Designing a minibinder against a YCII-related domain-containing protein

The target is a YCII-related domain-containing protein from Pasteurellaceae.

Target sequence: MFLVQISLEPSEAVNGLLDGHRAWLKQYAEEGNFLLFGPYDNHQGGLILSQADSEETLQAILSEDVFYHNGLADYQVTAFNPRWINAEGLQAQIV

Starting binder: SEEEEKRIRKEARKILKKVLKEYKKIKKAMIAAGEEFDLNAAMRAYQKAAYLFREEVESPAIMRMMIKFFFEYLESQ

Computed backbone of the complex, before any changes:
Amino acid sequence: MFLVQISLEPSEAVNGLLDGHRAWLKQYAEEGNFLLFGPYDNHQGGLILSQADSEETLQAILSEDVFYHNGLADYQVTAFNPRWINAEGLQAQIV
Amino acid sequence: SEEEEKRIRKEARKILKKVLKEYKKIKKAMIAAGEEFDLNAAMRAYQKAAYLFREEVESPAIMRMMIKFFFEYLESQ
């Protein structure tokens, strides 16, 4: 399982591509790859929890983000092994 | 198709060759600046290098193939 930390600076370029970025998020959420995502409170990026099979597969998915292609965001990937989940607690966080 | 896949591989290798030249320069600069060069650093360097040639990439399929070949390159190092 992977944690993706996206860093960006707000700008008109980011605002102009936001619909494409959200469509990319929706595509991979509906596919089942992105299990959880949301923006940081400071609006300088966001977090994705991904179940990609490998870092190579995940990096290919990340490269399809319009922010990636346009050099507008940085991506940090951390692999981890989940040991515990509270699925009801997670669902309660989504308004 | 097999012919389209062969074309995608050929184009991805052509562009990646240019990307790798710039990647190596960026990697060298990052190491000289004292950065730990782990996989995240390698992917940041790749992204910066690939951005320089972004207009040569005609489709997402070529982008994905370039990533595949970049990982093969990393494993060969």

Nothing here is measured in the laboratory: all structures and effects on binding are a model's predictions.

The first mutant combines the binder mutations M43H and F71L, and ranks far below the starting design. Originally, Met43 rests against the target's Gln59, while Phe71 covers its Glu55, Glu56 and Gln59. The model cannot place the mutant reliably, and either mutation could be responsible.

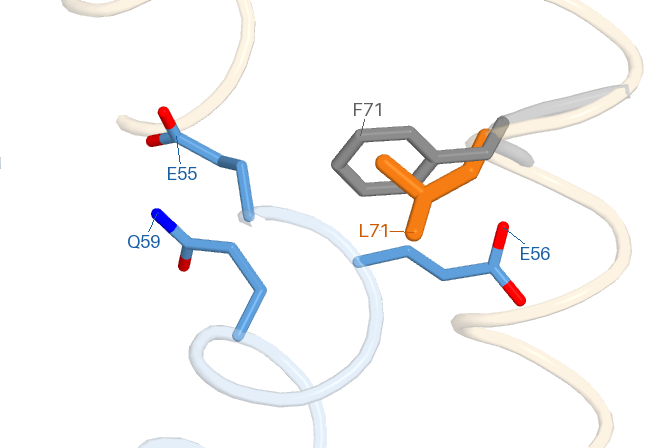
F71L, laid onto the earlier pose, with the old side chain gray, the new one orange, and target Glu55, Glu56 and Gln59 blue. Here and below, any dashes link polar atoms that lie close in one sampled model; the description keeps to bonds found in a majority of the models.

With L39F and M43I, the binder is much less likely to bind, by the model. Leu39 and Met43 had met target Glu55 and Gln59, and no convincing complex remains. A bulky ring or a branched isoleucine may fit poorly here.

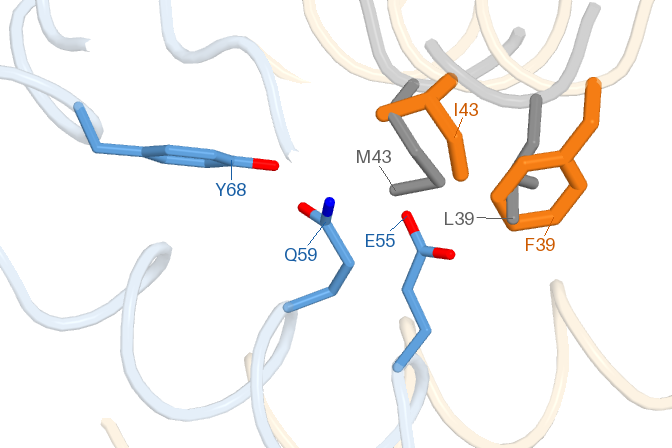
L39F and M43I near target Glu55, Gln59 and Tyr68.

Pairing Q47M with M63F also ranks far lower, leaving the pose uncertain. Methionine cannot reproduce the side-chain hydrogen bonds from Gln47 to the target backbone at Tyr68 and Ala73. Phenylalanine may also crowd target Ser63, which the binder's Met63 had touched.

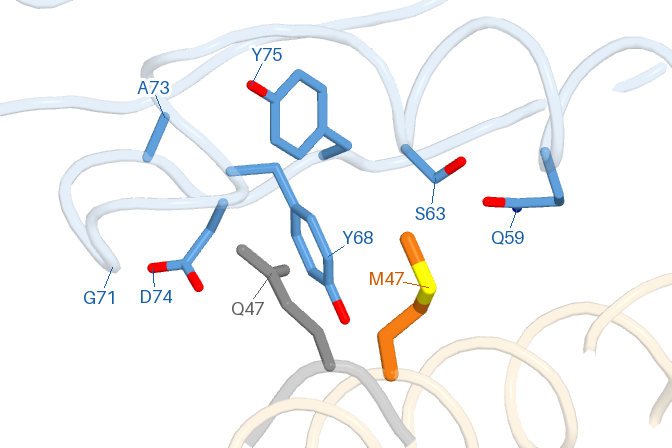
Q47M among target Gln59, Tyr68, Ala73 and Tyr75.

I67P is predicted to bind more weakly. Ile67, in the binder's third helix, contacts target Gln59, Ala60 and Ser63, whereas proline reaches only Ala60. Reduced packing and proline's tendency to disturb helices probably both contribute.

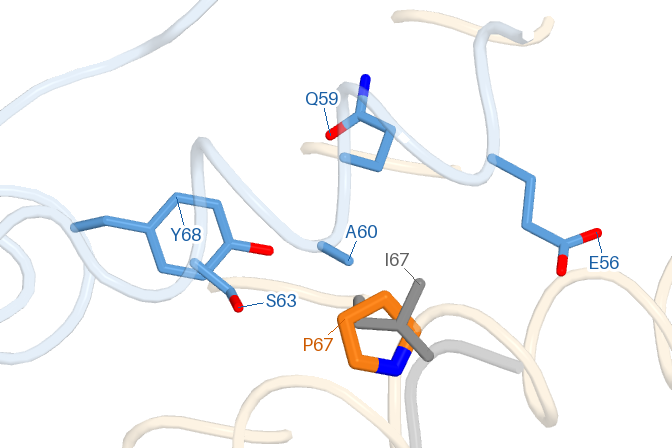
I67P facing target Gln59, Ala60 and Ser63.

L39K ranks higher and becomes the working design. Leucine, in the second helix, simply lay against target Glu55, but lysine forms a salt bridge with it. Giving that acid a positive partner likely explains the gain.

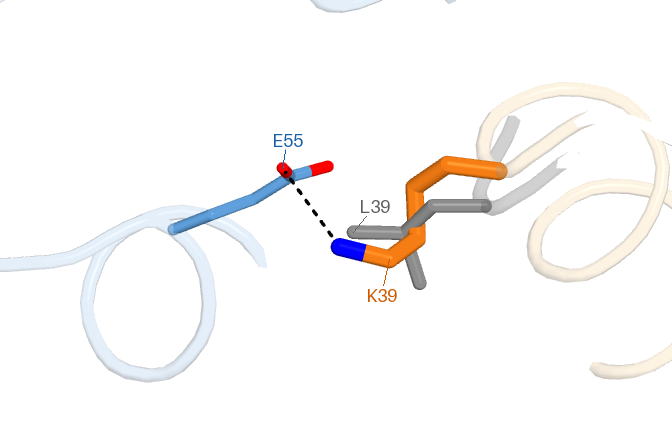
L39K beside target Glu55.

K39Q with R54K leaves the ranking essentially unchanged, and neither is kept. Gln39 trades the salt bridge for plain contact with target Glu55, while Lys54, like the arginine, only grazes target His69. The bridge therefore seems dispensable, at least in this polar pairing.

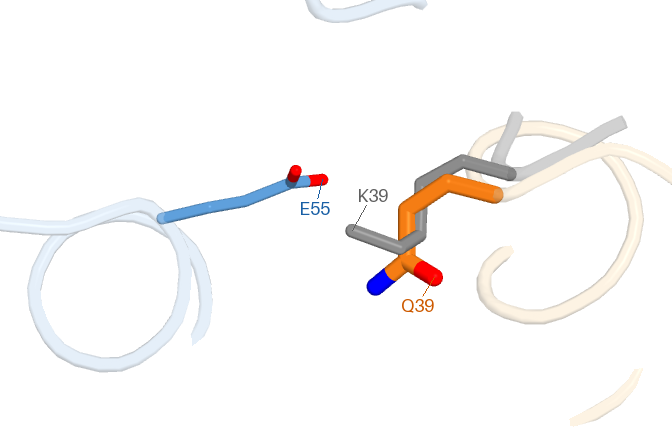
K39Q beside target Glu55.

Predicted binding is far weaker with K39F and N40S, and no reliable pose emerges. Phenylalanine cannot pair with target Glu55, and serine may be too short to keep Asn40's hydrogen bond to the backbone of target Val77.

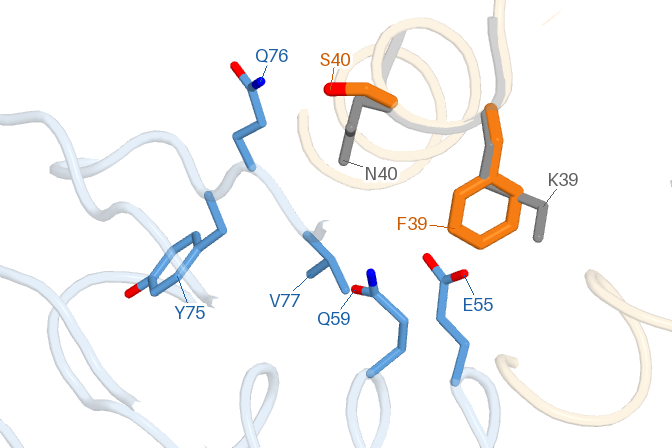
K39F and N40S, laid onto the earlier pose, near target Glu55, Gln76 and Val77.

The mutant carrying M43L and R64Y ranks much lower. The binder's Arg64 had touched target Ala60 and formed a salt bridge with target Glu64, and now the model finds no clear placement. Losing that charge is a plausible cause, though Leu43 may share the blame.

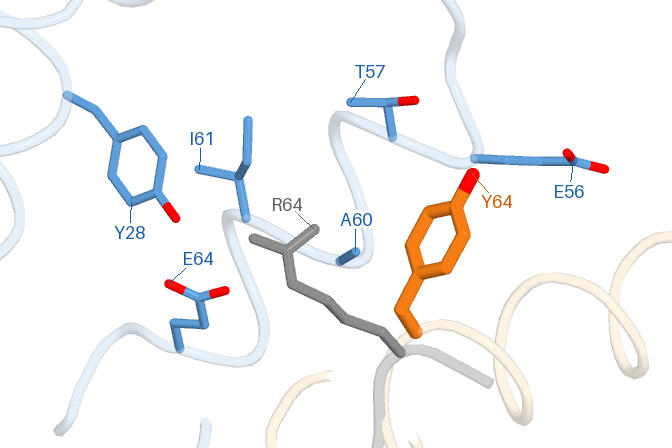
R64Y near target Ala60 and Glu64.

M43L with R64P ranks lower than the working design. Leu43 preserves the contact with target Gln59, but Pro64 only skims the target and forms no salt bridge. Since this and the preceding mutant share Leu43, the milder loss suggests that tyrosine is harder to accommodate at position 64 than proline.

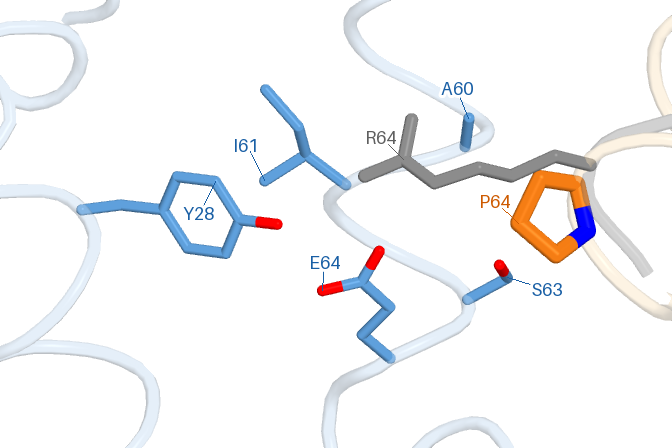
R64P near target Ala60, Ser63 and Glu64.

P60K and S76E together make binding more likely, by the model, and both join the working design. Pro60 had no lasting contact, whereas Lys60 lies against target Glu64, bringing a positive charge near an acid. Elsewhere, the binder's Gln47 picks up a hydrogen bond to the backbone of target Tyr68. Neither serine nor glutamate at binder position 76 engages the target steadily, so Lys60 is the likelier contributor, although it is not tested alone.

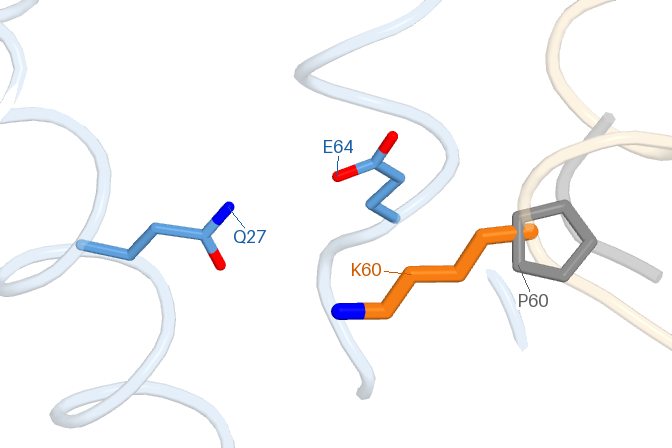
P60K with target Gln27 and Glu64.

I67Y drops the ranking sharply. Isoleucine had sat against target Gln59 and Ala60, and the mutant has no dependable pose. Tyrosine's shape or hydroxyl may suit this patch poorly.

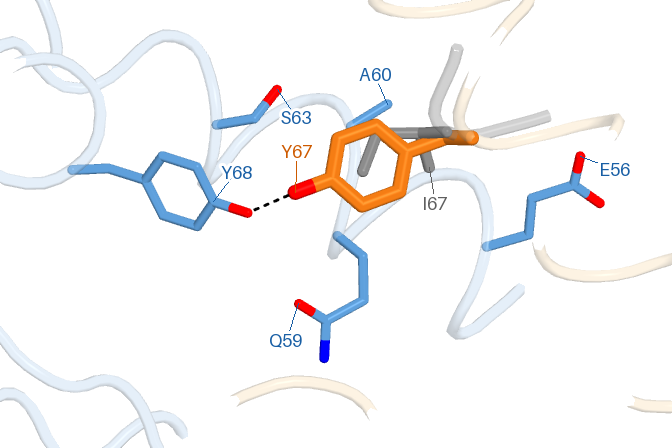
I67Y facing target Gln59, Ala60 and Ser63.

R54V is expected to bind more weakly. Yet valine makes fuller contact with target His69 than arginine did, and the binder's Tyr51 now reaches that histidine too. The contacts do not explain the loss, though valine's low preference for helices might.

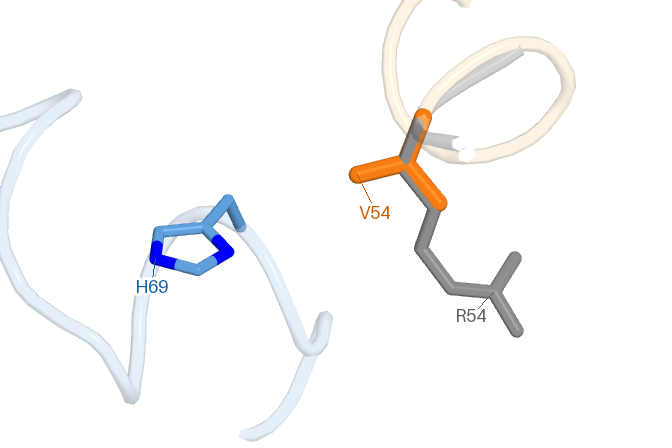
R54V beside target His69.

I67W is predicted to bind more tightly and is carried forward. Tryptophan keeps the contacts with target Gln59 and Ala60, and adds packing and a hydrogen bond at target Ser63. Its broad ring and NH donor may fit in a way that tyrosine's ring and hydroxyl cannot, so aromatic character alone seems insufficient. Among other shifts, the binder's Lys60 gains a salt bridge with target Glu64, while its Gln47 loses the hydrogen bond to target Tyr68.

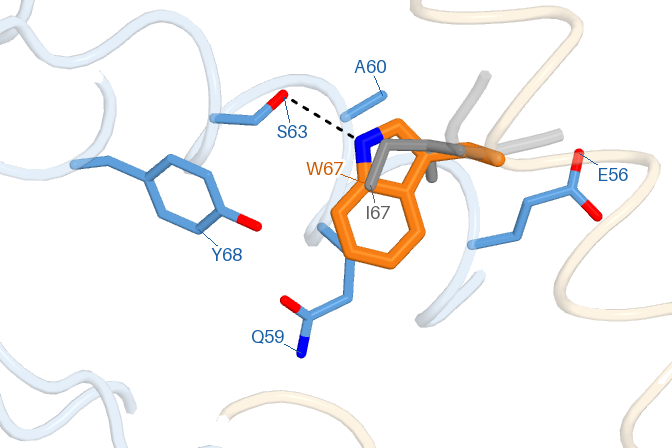
I67W facing target Gln59, Ala60 and Ser63.

By the model, R64F makes binding far less likely. Phenylalanine cannot replace arginine's salt bridge to target Glu64, and the complex becomes uncertain. This single mutation echoes the R64Y pairing and suggests that an aromatic ring is a poor match for this acidic spot.

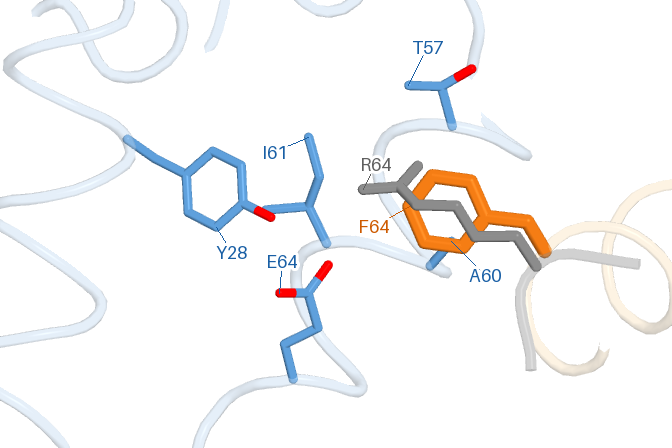
R64F near target Ala60 and Glu64.

Combining I26V and Y46F ranks higher, so both enter the working design. Binder position 26 has no stable target contact before or after, and Phe46 gives up tyrosine's faint touch on target Tyr68. The binder's Gln47, however, gains hydrogen bonds with target Gln59, Tyr68 and Tyr75. Meanwhile its Asn40 loses hold of target Gln76 and Val77, and its Met43 loosens from target Gln59. The binder may be settling differently, but neither mutation can be credited alone.

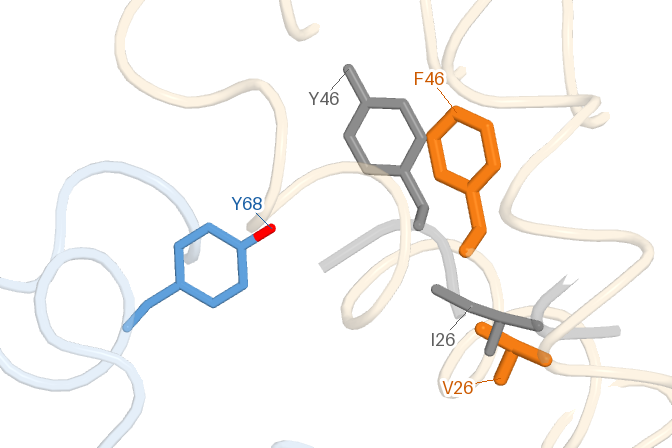
I26V and Y46F, shown with target Tyr68.

M63I ranks far lower. Isoleucine touches target Ala60 and Ser63 just as methionine did, so the contacts offer no explanation. Methionine's flexible, unbranched chain may simply sit better in this helix.

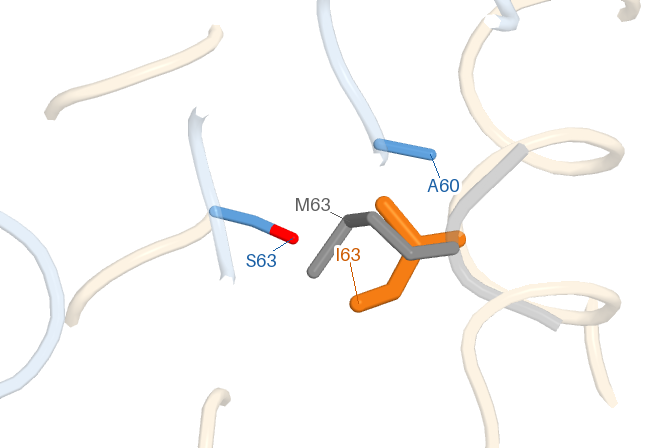
M63I beside target Ala60 and Ser63.

Modelled binding is much weaker with M43I. Met43 only brushes target Glu55, Gln59 and Val77, and isoleucine still brushes the first two. Elsewhere, the binder's Arg64 gains a hydrogen bond to target Thr57, but its Lys39 loses the salt bridge with target Glu55. Branching at position 43 may disturb the local fit, since losing that bridge cost little in the K39Q pairing.

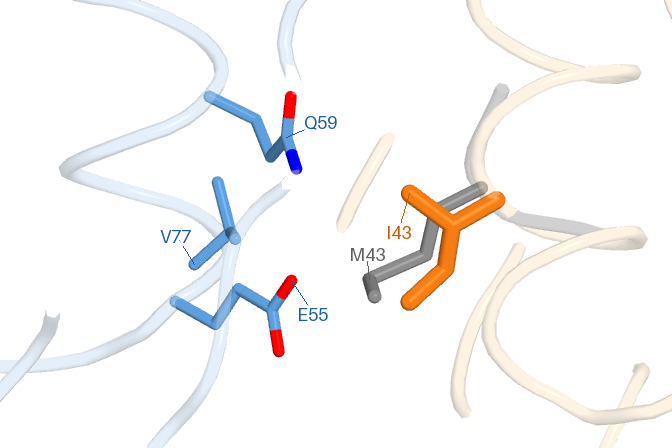
M43I near target Glu55, Gln59 and Val77.

The best design overall carries I26V, L39K, Y46F, P60K, I67W and S76E. It ranks far above the start, and the model is confident of its interface.

Final binder: SEEEEKRIRKEARKILKKVLKEYKKVKKAMIAAGEEFDKNAAMRAFQKAAYLFREEVESKAIMRMMWKFFFEYLEEQ

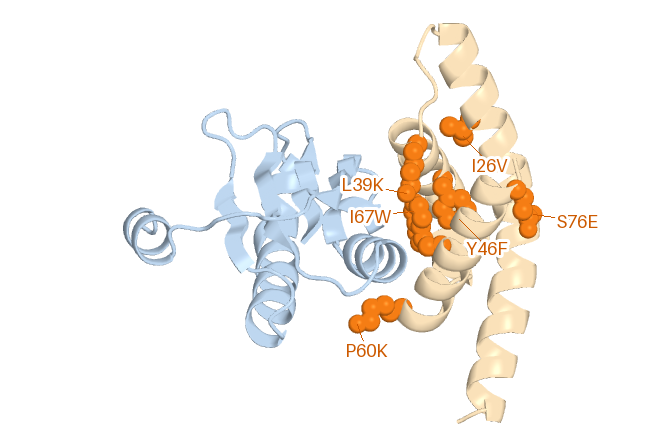
The final complex, with the target pale blue, the binder pale orange, and side chains that differ from the start as orange spheres.

For this target, the predictions favor positive side chains along the binder's second and third helices, facing the target's acids. Lys39 and Lys48 form salt bridges with target Glu55 and Asp74. Lys60 lies against target Glu64 and hydrogen-bonds to target Tyr28, while Arg64 and Lys68 end up against target Glu56.

They also favor broad or flexible side chains over the target helix from Glu55 to Ser63, supplied by the binder's Trp67, Phe71 and Met63. Beside these, the binder's Gln47 provides hydrogen bonds, its Tyr51 covers target Tyr68 through Gly71, and its Arg54 bonds to the backbone of target His69. Methionine remains the preferred residue at binder position 43 despite its light contact.

In the binder, the predictions argue against isoleucine at 43 or 63, valine at 54, phenylalanine at 64, and proline or tyrosine at 67. Phenylalanine at 39 and tyrosine or proline at 64 also look unfavorable, though that evidence comes only from paired mutations.